# Substitutions in an antibody Fv directed at a trigger factor domain protein

Target, a trigger factor C-terminal domain-containing protein from Candidatus Saccharibacteria: MVEDETRTVSAGAQTASFEEPDLTGLTQDQLIDLFVNNLVEEKGQNISETEKQQIADDLKDAVMTEILMSLPDYLVNKINDSFENGTASEEMIESVVEESGIDASKIAEKVMIKFRDDYLNNKEEM

Starting Fv: VH: QVQLQESGPGLVKPSQTLSLTCSFSGFSRKSVPLNAGWIRQPSGKGLEWLAHIKILQRKHYNPSLKSRLTISKDTSKNQVSLKITSVTAADTAVYFCAHLRHPTRILAYWGQGTLVTVSS VL: DIQMTQSTSSLSASVGDRVTITCRASQSIGRRLNWYQQKPGKAVKLLIYYASNLESGVPSRFSGSGSGTDYTLTISSLQQEDFATYFCQQSRSYPLTFGQGTKLEIK

The site is largely helical. It includes an acidic stretch (Glu51, Asp57, Asp58, Asp61), a mostly hydrophobic patch (Met64, Thr65, Leu68, Met69, Phe83) and the polar residues Asp73, Asn80 and Glu84.

All structures and changes in binding described here come from computation, not experiment. Antibody residues are marked HC (heavy chain) or LC (light chain) and numbered sequentially along each chain; unmarked residues belong to the target.

## 1. HC p.Arg29Trp + HC p.Val32Ile + HC p.Leu56Tyr

In CDR-H1, HC Arg29 forms a salt bridge with Asp73 and hydrogen-bonds to the target backbone, while HC Val32 rests against Leu68, Met69 and Val76. HC Leu56, in CDR-H2, contacts Met64 and Phe83.

The modelled interface deteriorates sharply, and the starting design remains the running best. The mutant cannot be placed reliably, so contacts offer no explanation.

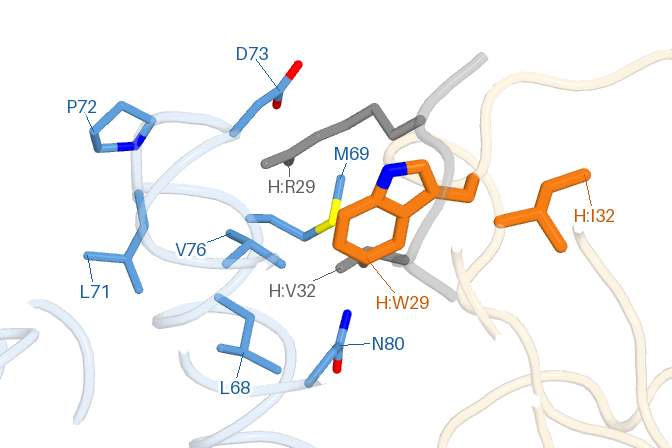
HC p.Arg29Trp + HC p.Val32Ile near Leu68, Met69 and Asp73, with old side chains gray, new ones orange and target residues blue. Throughout, dashed lines are the polar contacts of just the one model drawn; some don't hold up in repeat predictions, and the text doesn't count them.

## 2. HC p.Lys54Arg

HC Lys54, in CDR-H2, forms a salt bridge with Asp61.

With arginine the modelled interface improves, making this mutant the running best. HC Arg54 pairs with Asp58 as well as Asp61, although HC Ile55 loses touch with Met64. The broad guanidinium group probably spans neighbouring carboxylates better than lysine's amine.

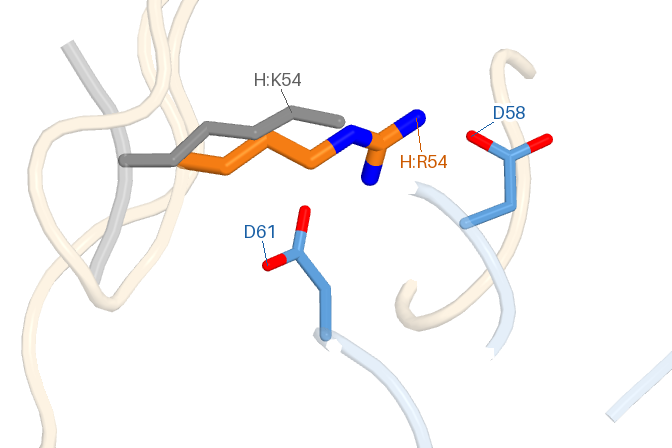
HC p.Lys54Arg with Asp58 and Asp61.

## 3. HC p.Arg29Tyr + HC p.Ile55Val + HC p.His102Pro

HC Arg29 engages Asp73 and the backbone of Met69 and Leu71, and HC Ile55 lies against Asp61, Thr65 and Leu68. In CDR-H3, HC His102 contacts Ala62 and hydrogen-bonds to Thr65.

The modelled interface improves, and all three substitutions are carried forward. HC Val55 sits against Asp61 and Met64, HC Tyr29 has no lasting contact, and HC Pro102 only grazes Thr65. Elsewhere, LC Arg32 gains packing against Glu125 and Met126. Smaller side chains may let the loops settle against the helix, but the contacts do not clearly explain the gain.

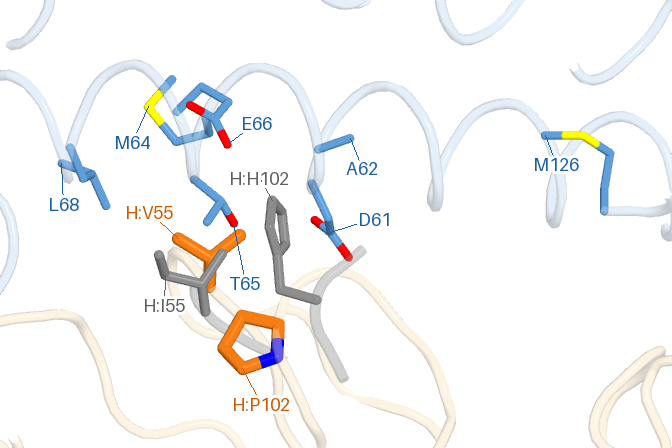
HC p.Ile55Val + HC p.His102Pro with Asp61, Ala62, Met64 and Thr65.

## 4. LC p.Arg32Asn

LC Arg32, in CDR-L1, lies against the terminal residues Glu125 and Met126 and hydrogen-bonds to their backbone.

The modelled interface is essentially unchanged, so the running best stands. LC Asn32 makes no persistent contact, while HC Lys30 gains a hydrogen bond to the Leu71 backbone. Either the terminal contacts contribute little or the new bond offsets their loss.

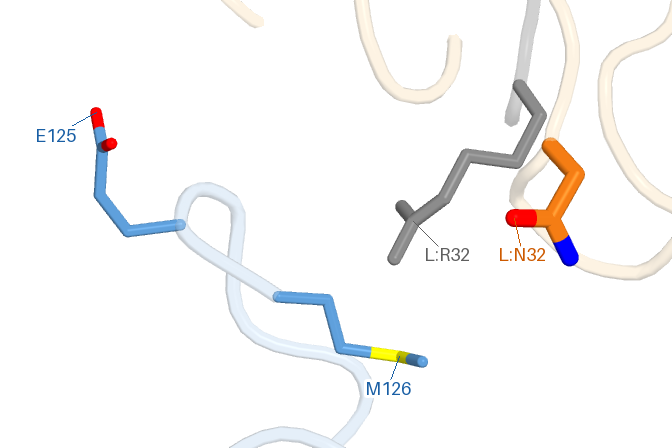
LC p.Arg32Asn with Glu125 and Met126.

## 5. HC p.Leu56His + HC p.Gln57His + LC p.Arg32Tyr

HC Leu56 touches Met64 and Phe83, HC Gln57 also touches Phe83, and LC Arg32 holds the target's terminus.

Together these substitutions improve the modelled interface, and the mutant becomes the running best. HC His56 hydrogen-bonds to Asp57 and Asp61 and lies against Lys60 and Met64. HC His57 hydrogen-bonds to Asn80 and contacts Phe83 and Glu84, whereas LC Tyr32 merely brushes Asn122. HC Arg54 now reaches Asp57 and the HC Val55 backbone bonds to Asp61, while HC Arg58 loses its salt bridges.

Histidine's flat ring can both pack and hydrogen-bond, which plausibly suits this border between polar and hydrophobic surfaces. No substitution is tested alone, however.

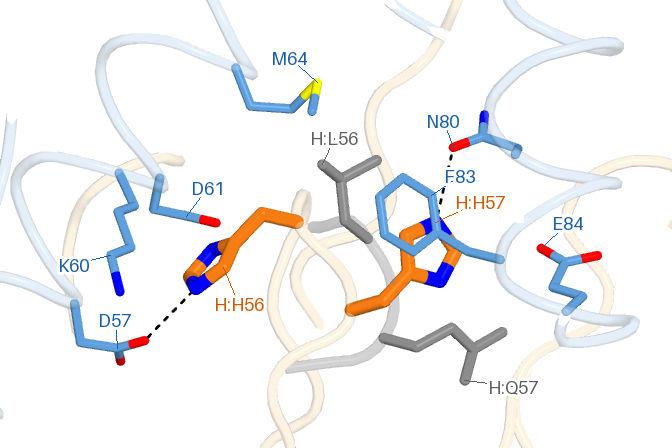
HC p.Leu56His + HC p.Gln57His with Asp57, Asp61, Met64, Asn80 and Phe83.

## 6. HC p.Ser31Glu + HC p.Val32Ile + LC p.Gly30Asn

The backbone of HC Ser31 hydrogen-bonds to Asp73. Neither HC Val32 nor LC Gly30 consistently touches the target in the running best.

Little changes in the modelled interface, and the substitutions are not kept. HC Glu31 grazes Met69, LC Asn30 brushes Gln45 and Asn122, and HC Ile32 stays unengaged. These positions appear peripheral.

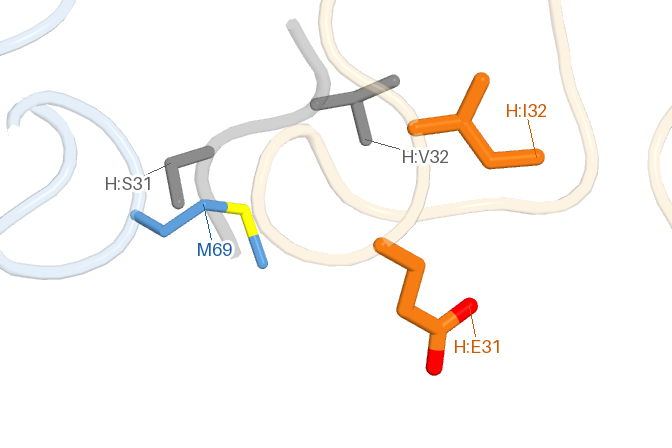
HC p.Ser31Glu + HC p.Val32Ile near Met69, with the old binder superposed on the new pose.

## 7. HC p.His56Trp + LC p.Tyr32Pro + LC p.Tyr94Phe

HC His56 hydrogen-bonds to Asp57 and Asp61, LC Tyr32 skims Asn122, and LC Tyr94, in CDR-L3, rests on Gln54.

The modelled interface deteriorates greatly, leaving the running best in place. The antibody shifts, with HC Trp56 lying against Met64, Ile79, Phe83 and Ile93. HC Arg54 loses Asp57 and HC Val55 loses Asp61. LC Phe94 keeps Gln54, and LC Pro32 just reaches Glu125. The bulky indole may draw CDR-H2 away from the aspartates, though the LC substitutions could contribute.

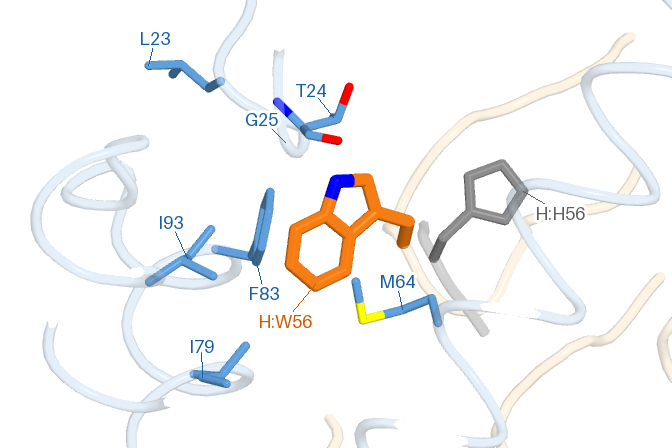
HC p.His56Trp with Met64, Ile79, Phe83 and Ile93.

## 8. HC p.Arg101Lys

HC Arg101, in CDR-H3, has no stable contact with the target.

The modelled interface holds about level, and the running best keeps arginine. Lysine is equally unengaged and preserves the charge, which probably explains the tolerance.

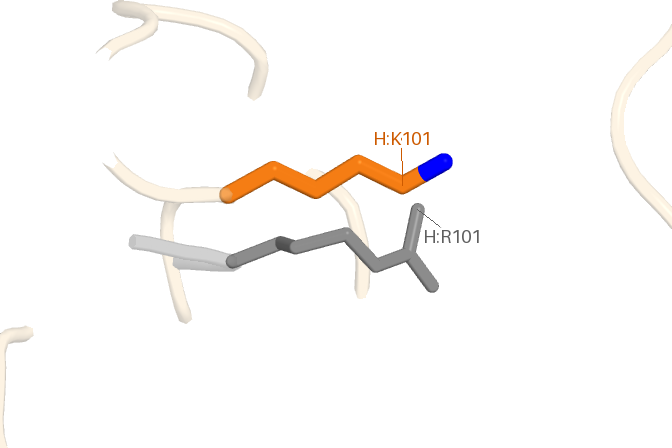
HC p.Arg101Lys, with no target residue near enough to draw.

## 9. HC p.Tyr29Arg + HC p.Ser31Asp + LC p.Arg92Ser

HC Tyr29 lightly touches Asp73, to which the HC Ser31 backbone hydrogen-bonds. LC Arg92, in CDR-L3, forms a salt bridge with Glu51.

Here the modelled interface deteriorates, and the mutant is set aside. The restored HC Arg29 grazes Asp73 and Val76 without recovering its original bonds, HC Asp31 makes no lasting contact, and LC Ser92 only brushes Gln54. Losing the Glu51 pairing and placing an acid near Asp73 are both plausible causes.

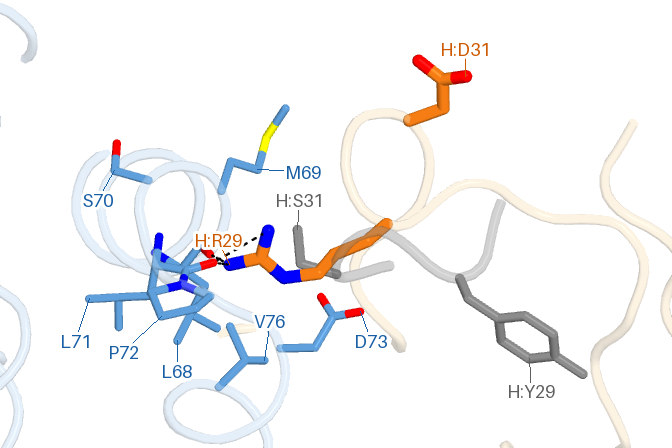
HC p.Tyr29Arg + HC p.Ser31Asp near Met69, Asp73 and Val76, with the old binder superposed on the new pose.

## 10. HC p.Tyr29Leu + HC p.His57Asp + HC p.Thr104Pro

HC His57 engages Asn80, Phe83 and Glu84. HC Tyr29 skims Asp73, and HC Thr104 has no regular partner.

A large deterioration of the modelled interface follows, and the running best stands. None of the new residues holds a contact, the antibody moves, and HC Arg54 and HC His56 lose their bonds to Asp57. Repulsion between HC Asp57 and target Glu84 is a likely factor, although proline may also reshape CDR-H3.

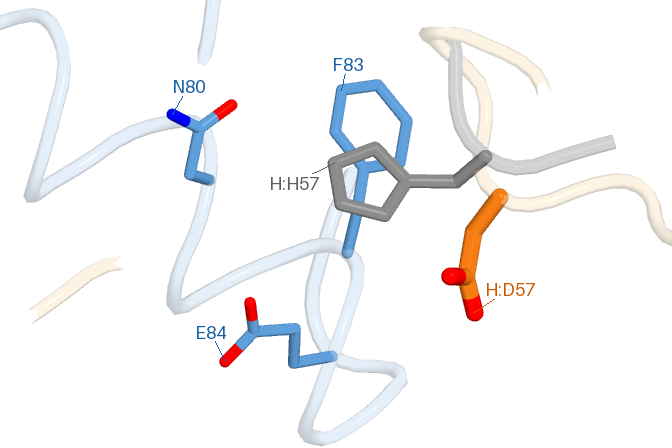
HC p.His57Asp with Asn80, Phe83 and Glu84.

## 11. HC p.Arg54Tyr + HC p.His56Lys + HC p.Pro102Tyr

HC Arg54 pairs with Asp57, Asp58 and Asp61, HC His56 bonds to the same cluster, and HC Pro102 lightly touches Asp61 and Thr65.

The modelled interface deteriorates severely, and nothing is carried forward. No dependable binding geometry emerges. Removing arginine's salt bridges, losing the histidine ring or crowding the helix with tyrosine could each be responsible.

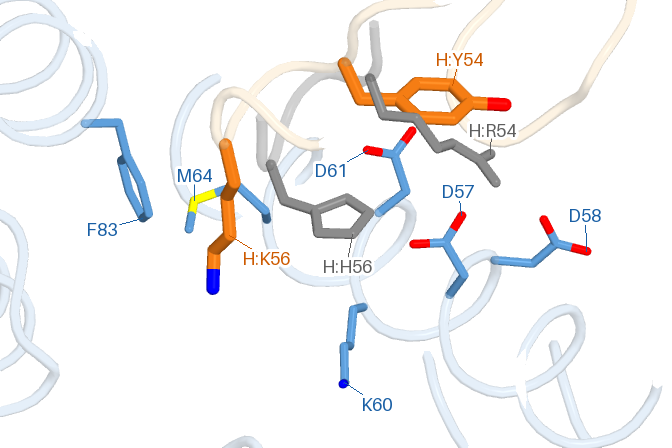
HC p.Arg54Tyr + HC p.His56Lys near Asp57, Asp58 and Asp61, with the mutant superposed on the earlier pose.

## 12. HC p.His56Leu + HC p.Ile106Ser + LC p.Arg92Leu

HC His56 bonds to Asp57 and Asp61, LC Arg92 pairs with Glu51, and HC Ile106 makes no sustained contact.

These substitutions make the modelled interface deteriorate steeply and are dropped. In a shifted pose, HC Leu56 returns to Met64 and Phe83, and LC Leu92 touches Glu51 without a charge to pair with it. The hydrogen bonds from HC Val55 to Asp61 and from HC His57 to Asn80 disappear. New packing and a restored salt bridge from HC Arg58 to Asp61 apparently cannot compensate.

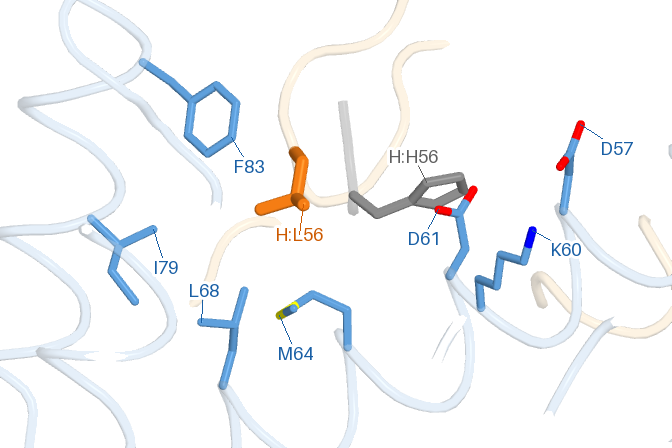
HC p.His56Leu with Asp57, Asp61, Met64 and Phe83.

## 13. HC p.Val55Glu

HC Val55 nestles against Asp61, Met64 and Thr65, and its backbone hydrogen-bonds to Asp61.

With this substitution alone, the modelled interface deteriorates sharply, so valine stays. The mutant has no trustworthy pose. Glutamate would put a longer, negatively charged side chain into a partly hydrophobic spot beside Asp61, probably incurring repulsion and a desolvation cost.

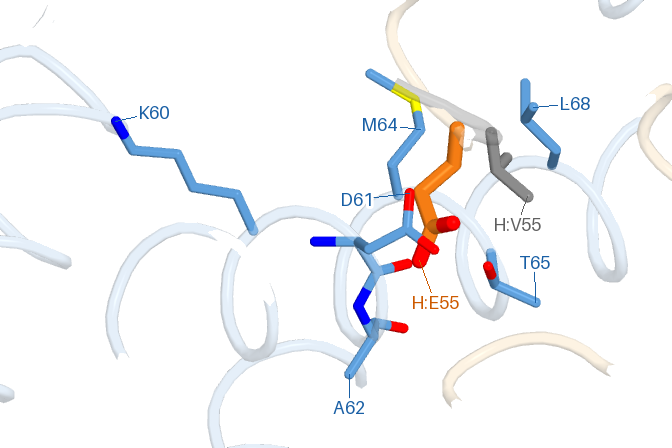
HC p.Val55Glu near Asp61, Met64 and Thr65, with the mutant superposed on the earlier pose.

## 14. HC p.Arg54Phe + HC p.Pro102Tyr + LC p.Tyr94Asn

HC Arg54 bridges the aspartate cluster, HC Pro102 skims Asp61 and Thr65, and LC Tyr94 lies against Gln54.

The modelled interface deteriorates greatly, and the running best is retained. Without a reliable pose, new contacts cannot be assigned. As in mutant 11, an aromatic replaces HC Arg54 and tyrosine replaces HC Pro102, suggesting that lost charge, added bulk or both are harmful.

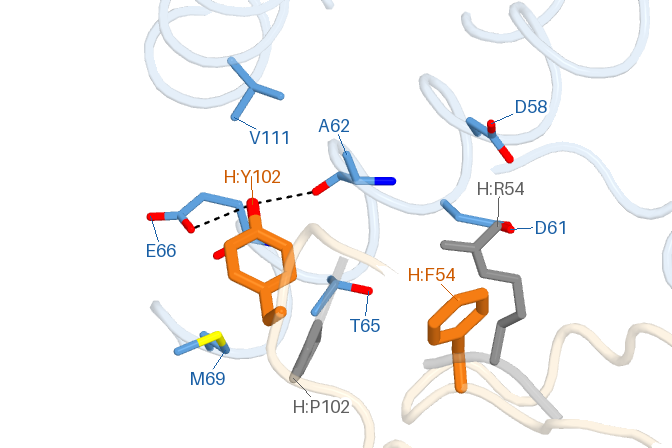
HC p.Arg54Phe + HC p.Pro102Tyr with Asp58, Asp61, Ala62 and Thr65.

## The overall best design

Mutant 5 is the overall best, with a confidently modelled interface that is greatly improved over the start. It carries HC p.Arg29Tyr + HC p.Lys54Arg + HC p.Ile55Val + HC p.Leu56His + HC p.Gln57His + HC p.His102Pro + LC p.Arg32Tyr.

Final Fv: VH: QVQLQESGPGLVKPSQTLSLTCSFSGFSYKSVPLNAGWIRQPSGKGLEWLAHIRVHHRKHYNPSLKSRLTISKDTSKNQVSLKITSVTAADTAVYFCAHLRPPTRILAYWGQGTLVTVSS VL: DIQMTQSTSSLSASVGDRVTITCRASQSIGRYLNWYQQKPGKAVKLLIYYASNLESGVPSRFSGSGSGTDYTLTISSLQQEDFATYFCQQSRSYPLTFGQGTKLEIK

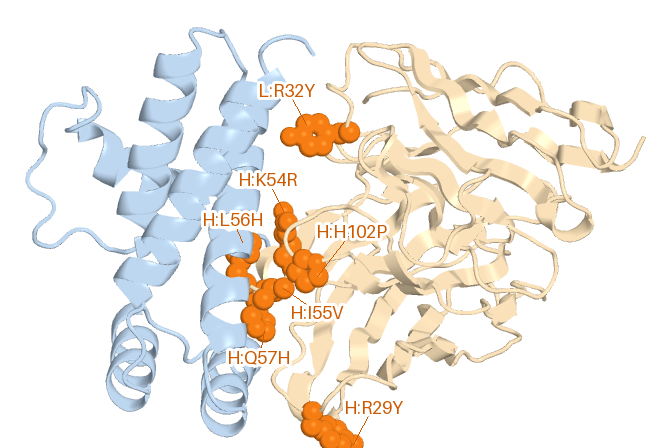
The final complex, with the target pale blue, the binder pale orange and side chains that differ from the start as orange spheres.

## What this target wants from a binder

The predictions favor an interface carried by CDR-H2 and centred on target Asp57, Asp58 and Asp61. Single substitutions give the clearest evidence: arginine is preferred to lysine at HC 54, and compact, nonpolar valine to glutamate at HC 55. Combined substitutions point to side chains that both pack and hydrogen-bond, here histidines, at HC 56 and HC 57. Around this core, HC Arg105 pairs with Asp58 and LC Arg92 with Glu51, though neither is tested in isolation.

The predictions disfavor acids at HC 55 and probably HC 57. Mutants with aromatics at HC 54 plus tyrosine at HC 102 also fare poorly, as do those replacing HC His56 or LC Arg92. Overall, they favor keeping the salt bridges and hydrogen bonds to the acidic stretch over exchanging them for hydrophobic packing.